Changing a minibinder against a DUF218 domain-containing protein

Our target is a DUF218 domain-containing protein from Cyanophyceae: MVSHVVVTEGLVFREDLAQHYFLSNYFEAVLKQVLKQVSETEKVYISPGNCFDCPESEEDYAAKYLINSRPELKVFVPKTIKDRPYLDTFDNARLLRKWLEQQEQWPLGEVILYCNKPHALRSQLMFKLCGYNVQQVMTSYPELANRTMPLRLVFYHYLPAHLLYELVALVYNVIRFYQSKNSLKN

We start from this 93-residue minibinder: MSFKEIVKKAIKRFEKFAEKLLKFIKESGEFNIDALDRYRILLHDAVEIIYEKAPEVSDEEVEKELRKVSEKYFKEIFKLQFNALKKAFKKSK

Computed backbone of the complex, before any changes:
Amino acid sequence: MVSHVVVTEGLVFREDLAQHYFLSNYFEAVLKQVLKQVSETEKVYISPGNCFDCPESEEDYAAKYLINSRPELKVFVPKTIKDRPYLDTFDNARLLRKWLEQQEQWPLGEVILYCNKPHALRSQLMFKLCGYNVQQVMTSYPELANRTMPLRLVFYHYLPAHLLYELVALVYNVIRFYQSKNSLKN
Amino acid sequence: MSFKEIVKKAIKRFEKFAEKLLKFIKESGEFNIDALDRYRILLHDAVEIIYEKAPEVSDEEVEKELRKVSEKYFKEIFKLQFNALKKAFKKSK
């Protein structure tokens, strides 16, 4: 039986929408994909994320979104100590694993990972680095994108620069991972 | 609501959340692999608000209106992330 793991993909405030939803369009698109793919007998684990000065965390808002849409879903929201003030994708994978170990549910077996299309490769690699058996990656992109992001906005449309950033970030997190393992040996 | 008013509100919202993002990056003082991705999400959200409320507007006009504010925050975040990387690699030696 596969486990479904959700990468937390951001909060924003939407002044002209209901104030209970702080989910970014990218995060909402990821959660819609989860609602399409997950059966009622399967488990959904939401990775720990940030609060961004919102009343609740990324993972709390995501869980509410899923359960409000499909209350029968088996959604797990980890309760773990967030040990950095600004968590990234490596932290998402690491802290979820720590919680799963405490629940005696690690390893999960086969994992379907849900994330944004632009950094799917990084998300996959970070979760694999943390020991997840990532069998499949389900990527999402916002449905309101009838139009592409306008050209010449600084970062968004320069894919080569984005790919270079991803490579540098990957090298950094591989180093971070091995430094963490060496610290534990000492 | 006029196009100018829509853009003004979208920029104000973008600046609010970009300043929050800068706050979290500064308070962390550490490199965060997702920082520029978070910035991209905030910028895309602002663009989507403009398209949703002014669907007839051209891509060129939206780029023109958002260029200055987007470049401002990109530069600030990039400087903070670059300095955090320098600090992290010095520590790893």
């Amino acid at each position: 039986m596969v486990s479904h793991v959700v990468v937390t993909e951001g909060l924003v405030f939407r002044e002209d929408l209901a104030q209970h939803y702080f989910l970014s369009n990218y995060f909402e698109a990821v959660l819609k994909q989860v609602l399409k793919q997950v059966s009622e007998t399967e488990k959904v684990y939401i990775s720990p994320g940030n609060c961004f000065d919102c009343p609740e965390s990324e993972e709390d808002y995501a869980a509410k979104y899923l359960i409000n849409s499909r209350p029968e879903l088996k959604v797990f929201v980890p309760k773990t100590i967030k040990d950095r003030p600004y968590l990234d994708t490596f932290d998402n994978a690491r802290l979820l694993r720590k919680w799963l170990e405490q629940q005696e549910q690690w390893p999960l077996g086969e994992v379907i990972l849900y994330c944004n299309k632009p950094h799917a490769l990084r998300s996959q690699l970070m979760f694999k680095l943390c020991g997840y058996n990532v069998q499949q990656v389900m990527t999402s992109y916002p449905e309101l994108a009838n139009r592409t992001m306008p050209l010449r906005l600084v970062f968004y449309h320069y894919l080569p620069a984005h790919l270079l950033y991803e490579l540098v970030a990957l090298v950094y997190n591989v180093i971070r991972f091995y430094q963490s393992k060496n610290s534990l040996k000492n | 609501m006029s196009f100018k008013e829509i853009v003004k509100k979208a920029i104000k919202r973008f600046e609010k959340f970009a300043e929050k993002l800068l706050k979290f990056i500064k308070e962390s003082g550490e490199f965060n692999i997702d920082a520029l991705d978070r910035y991209r999400i905030l910028l895309h959200d602002a663009v989507e608000i403009i398209y949703e409320k002014a669907p007839e507007v051209s891509d060129e006009e939206v780029e023109k209106e958002l260029r200055k504010v987007s470049e401002k925050y990109f530069k600030e975040i990039f400087k903070l992330q670059f300095n955090a990387l320098k600090k992290a690699f010095k520590k790893s030696k």

All the structures and binding effects here come from computation, and none has been measured.

Our first design changes Arg40 to Gly in the binder's second helix, and with that in place, predicted binding stays level. The arginine lies against the target's Pro118 and Tyr156, while glycine makes no lasting contact. New contacts elsewhere, including a salt bridge from binder Glu63 to target Arg152, may compensate. The starting sequence remains the current lead.

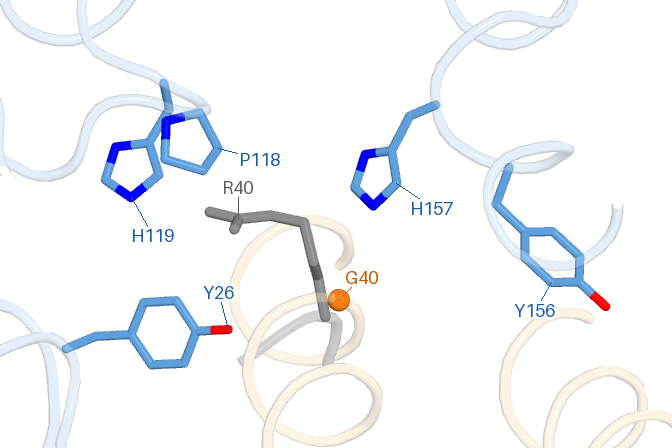
Arg40 to Gly near target Pro118 and Tyr156, with the old side chain gray, the new one orange and target residues blue. Throughout, dashed lines are the polar contacts of just the one model drawn; some don't hold up in repeat predictions, and the text doesn't count them.

With Ser92 to Glu in the binder's third helix, modelled binding is about the same as for the current lead. Serine only grazes target Gln179, whereas the longer glutamate hydrogen-bonds to it and reaches target Ile175. These contacts at the binder's tip bring no net gain, so we keep serine.

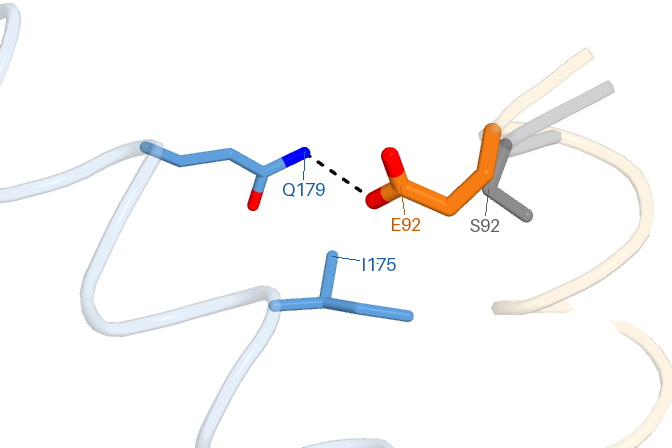
Ser92 to Glu, with target Ile175 and Gln179.

Val47 to Met, in the binder's second helix, is expected to leave affinity intact. Valine sits against target Met149, and methionine meets the neighbouring Thr148 instead. That looks like an even trade, and the current lead stands.

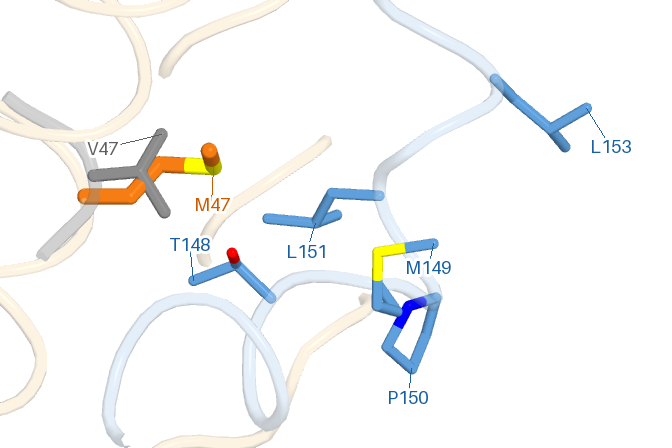
Val47 to Met, with target Thr148, Met149 and Pro150.

What Glu48 to Tyr in the binder does to predicted binding is essentially nothing. Tyrosine keeps the contact with target Leu144 but gives up a hydrogen bond to target Asn25, which suggests that bond is dispensable. We stay with glutamate.

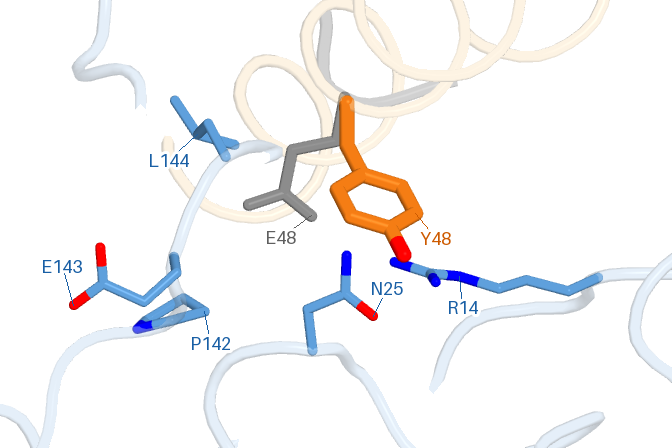
Glu48 to Tyr, with target Asn25 and Leu144.

Now take Arg38 to Trp with Phe74 to Trp on the binder; computed affinity matches the current lead. At position 38, in the second helix, a hydrogen bond to the backbone of target Glu9 gives way to ring packing against target Gly10, Phe52 and Tyr86. In the third helix, position 74 switches from target Phe155 to Tyr158. The pair of larger rings seems tolerated, but neither goes forward.

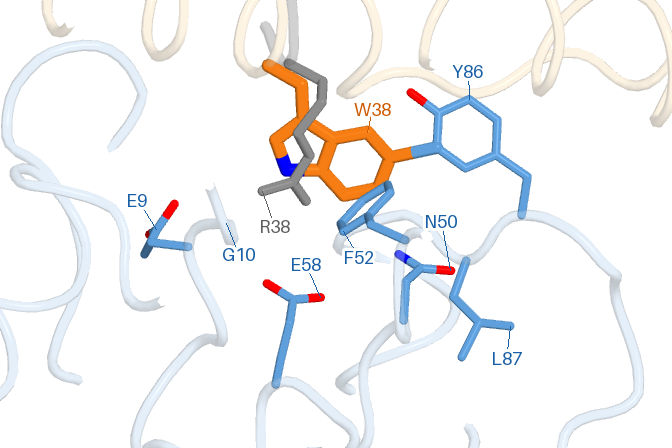
Arg38 to Trp, with target Glu9, Gly10, Phe52 and Tyr86.

With Asn32 to Ile and Arg40 to Asn in the binder, predicted binding falls. Asn32, in the loop between the first two helices, hydrogen-bonds to the backbone of target Tyr86 and Leu87. An isoleucine side chain cannot do that, although its backbone finds target Tyr165. Binder Asn40 hardly reaches the target. Since glycine is tolerated at 40, I suspect the loop change, but this pair cannot settle it. We drop both.

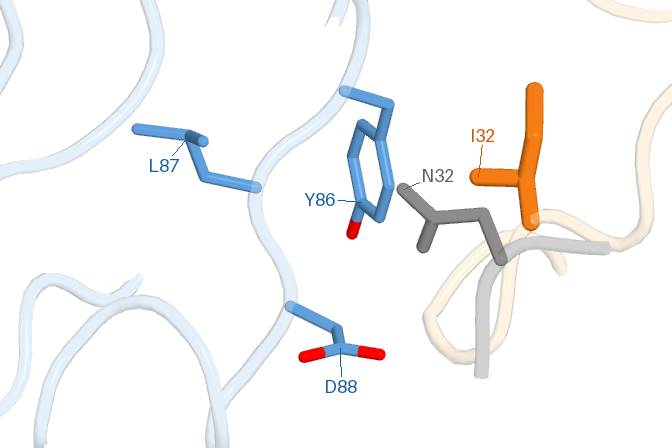
Asn32 to Ile, with target Tyr86, Leu87 and Asp88.

With Lys53 to Arg in the binder's second helix, modelled binding is much like that of the current lead. The charge is conserved and neither side chain holds a contact with the target, so there is probably little to gain or lose. Lysine stays.

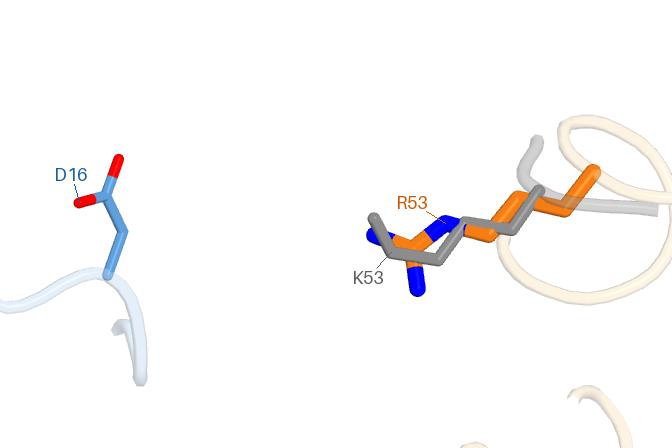
Lys53 to Arg, with target Asp16.

Lys20 to Glu, in the binder's first helix, is expected to leave affinity unchanged. Lysine just brushes target Phe52 and Asp53, and glutamate has no stable partner. The position seems too loosely engaged here for a charge reversal to matter, and we keep lysine.

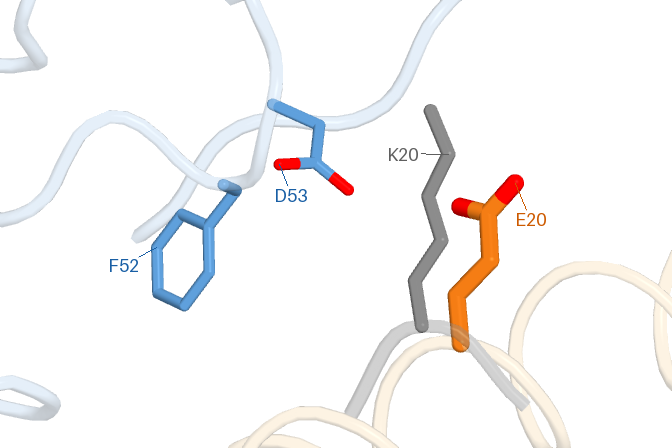
Lys20 to Glu, with target Phe52 and Asp53.

What Ser28 to Asp does to predicted binding is improve it. At the end of the binder's first helix, serine scarcely meets target Pro85 and Tyr86. Aspartate settles against both and forms a salt bridge with target Arg84. A short acid apparently suits this loop in both reach and charge, and this design becomes the current lead.

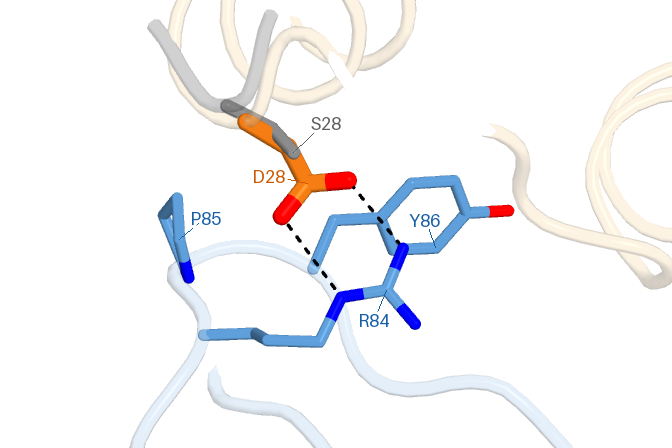
Ser28 to Asp, with target Arg84, Pro85 and Tyr86.

Put Ile33 to Lys and Glu48 to Gln on that binder; computed affinity decreases. Ile33, at the start of the second helix, nestles among target Asp88, Arg122 and Ala169. Lysine gains a salt bridge to Asp88 but brings its positive charge close to Arg122. Binder Gln48 keeps target Leu144 and loses the bond to Asn25, just as the tolerated tyrosine does. That makes lysine the likelier cause, though it is not tested alone. Neither change is kept.

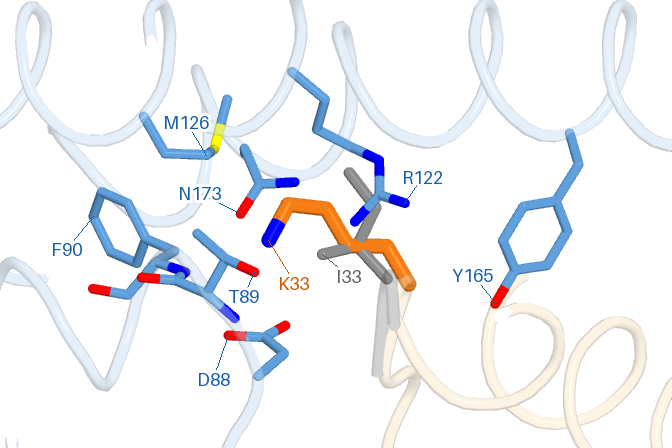
Ile33 to Lys, with target Asp88, Arg122, Met126 and Asn173.

With Glu27 to Asp in the binder's first helix, predicted binding holds steady. Both acids rest against target Pro85, so the extra length of glutamate seems unimportant. The current lead is unchanged.

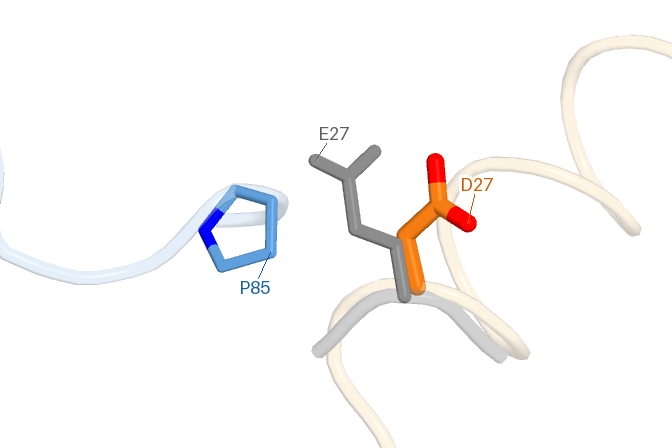
Glu27 to Asp, with target Pro85.

With Ile33 to Pro in the binder, modelled binding is stronger than for the current lead. Proline keeps the contacts with target Asp88, Arg122 and Ala169 and adds Tyr172, while a backbone hydrogen bond to target Tyr165 replaces the one to Asp88. Proline often fits well at the start of a helix, and here it may stiffen the junction without putting a charge beside Arg122. We carry it forward with Asp28.

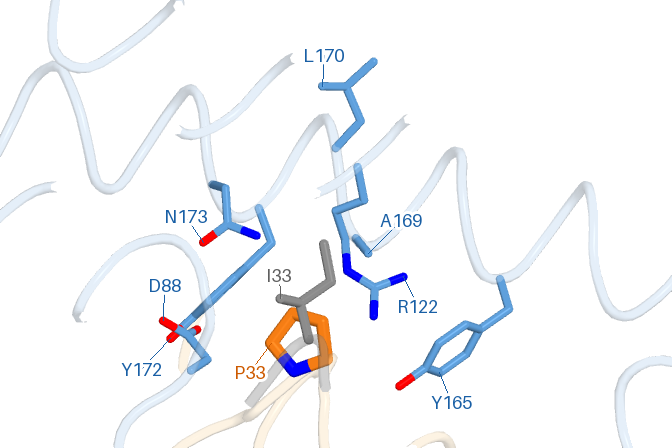
Ile33 to Pro, with target Asp88, Arg122, Tyr165 and Tyr172.

Asp28 to Ile in the binder is expected to lower affinity. Isoleucine still touches target Pro85, but it loses Tyr86 and the salt bridge to Arg84. Together with the serine comparison, this suggests that the site rewards negative charge over hydrophobic bulk. Aspartate stays.

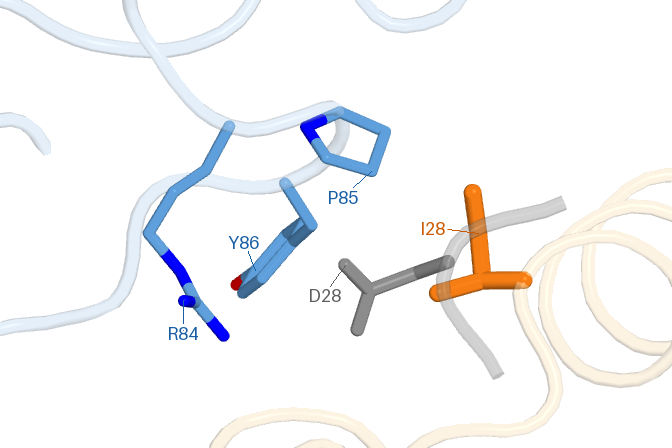
Asp28 to Ile, with target Arg84, Pro85 and Tyr86.

What Glu27 to Pro in the binder does to predicted binding is reduce it sharply. The contact with target Pro85 disappears, and so do the salt bridges from binder Lys23 to target Asp53 and from binder Asp28 to target Arg84. Late in a helix, proline cannot donate the backbone hydrogen bond the helix needs, so it probably disturbs this whole stretch. We keep glutamate.

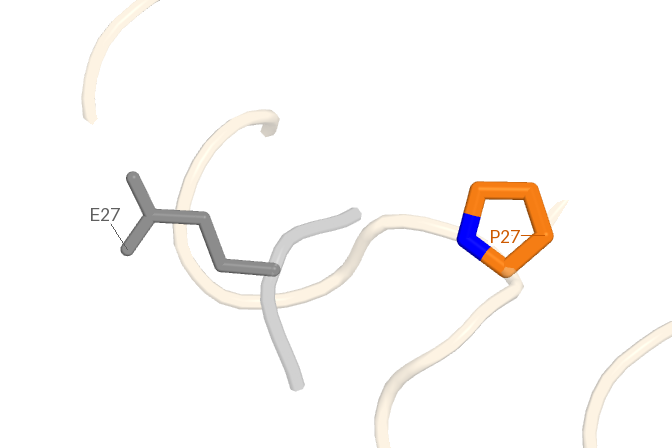
Glu27 to Pro, with the old binder laid onto the new pose and no target residue near enough to draw.

Now take Phe17 to Asn with Arg38 to Tyr on the binder; computed affinity increases over the current lead. In the first helix, Asn17 preserves the contacts with target Val12 and Phe13 and adds a hydrogen bond to the Phe13 backbone. Position 38 gives up bonds to the backbone of target Thr8 and Glu9 and a salt bridge to Glu58. In exchange, tyrosine lies against target Gly10, Leu11 and Phe52 and hydrogen-bonds to the Leu11 backbone. Both changes engage the backbone of one target loop, which may explain the gain, but we cannot credit either alone. Both enter the current lead.

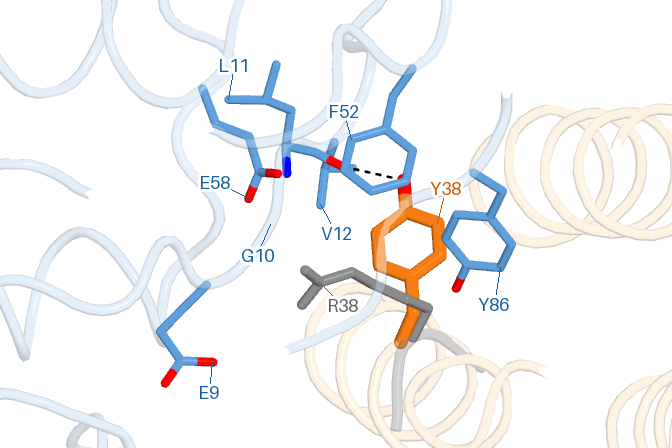
Arg38 to Tyr, with target Gly10, Leu11 and Phe52.

With Lys16 to Arg and Arg40 to Gly in the binder, predicted binding stays level. Arg16, in the first helix, keeps target Phe13 and adds a salt bridge to Glu15, while position 40 loses its contact, now with target Phe155. The effects may cancel or both be small, and we take neither change.

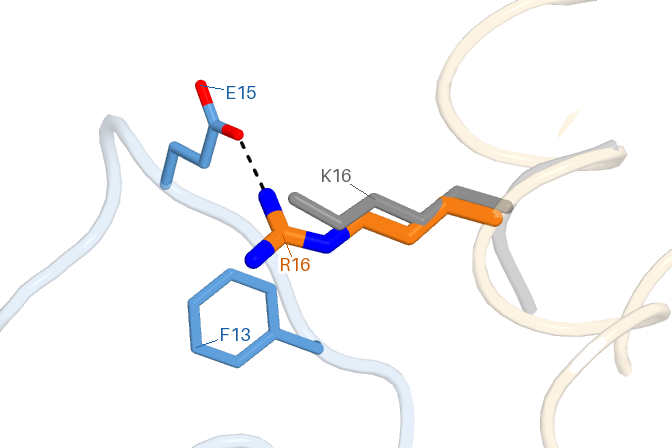
Lys16 to Arg, with target Phe13 and Glu15.

With Arg67 to Lys in the binder's third helix, modelled binding is about equal to that of the current lead. Both side chains skim target Leu153, and lysine also grazes His157. This looks like a mild swap at the edge of the interface, and arginine stays.

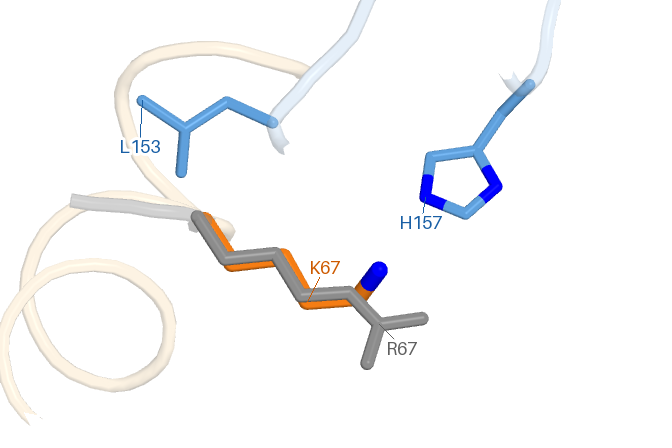
Arg67 to Lys, with target Leu153 and His157.

Glu30 to His, in the loop after the binder's first helix, is expected to leave affinity intact. Either residue makes only glancing contact with target Arg84 and Tyr172, which may be why losing the charge matters little. The change is not kept.

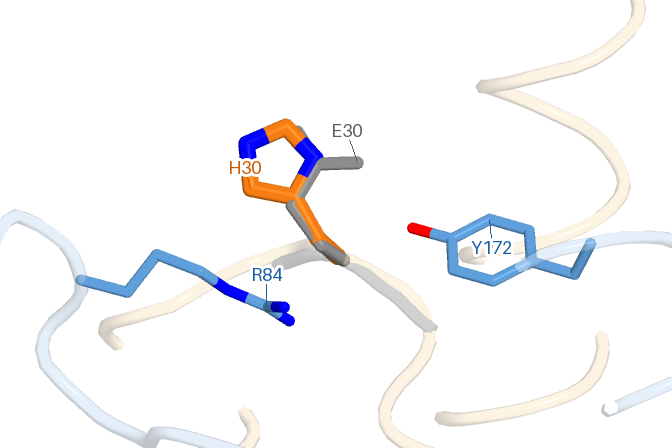
Glu30 to His, with target Arg84 and Tyr172.

So the best design overall carries Phe17 to Asn, Ser28 to Asp, Ile33 to Pro and Arg38 to Tyr. It is predicted to bind far better than the starting design, and its interface is modelled with confidence. Here is its sequence: MSFKEIVKKAIKRFEKNAEKLLKFIKEDGEFNPDALDYYRILLHDAVEIIYEKAPEVSDEEVEKELRKVSEKYFKEIFKLQFNALKKAFKKSK

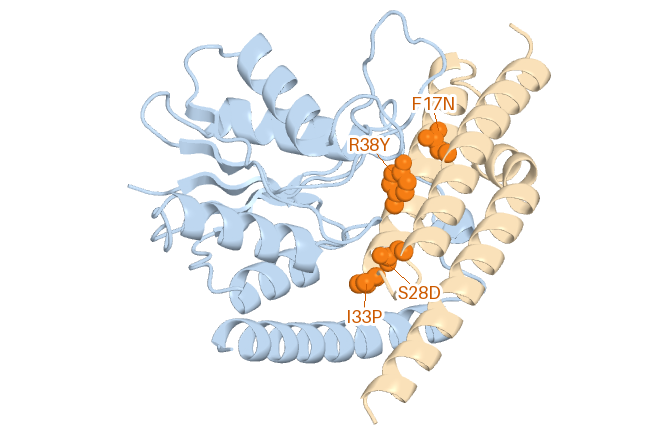
The whole final complex, with the target pale blue, the binder pale orange and the side chains that differ from the start as orange spheres.

What does this target want from a binder? The predictions favor a short acid at binder position 28, facing target Arg84, and a proline at 33, where the second helix begins. They favor Asn17 and Tyr38 as a pair, combining packing with hydrogen bonds to the target's backbone at Phe13 and Leu11. Binder Asn32 probably does a similar job at target Tyr86 and Leu87.

Around these, the model retains salt bridges from binder Asp34 and Asp37 to target Arg122, from binder Asp45 to target Arg14, and from binder Asp59 to target Arg147, although no design changes those acids. Binder positions 40, 47 and 48 look more forgiving, and the swaps at the fringes bring no predicted gain.

The predictions argue against isoleucine at binder position 28 and, less certainly, against isoleucine at 32 or a positive charge at 33. Above all, they disfavor proline at 27: the residue that helps at the start of one helix is costly late in another.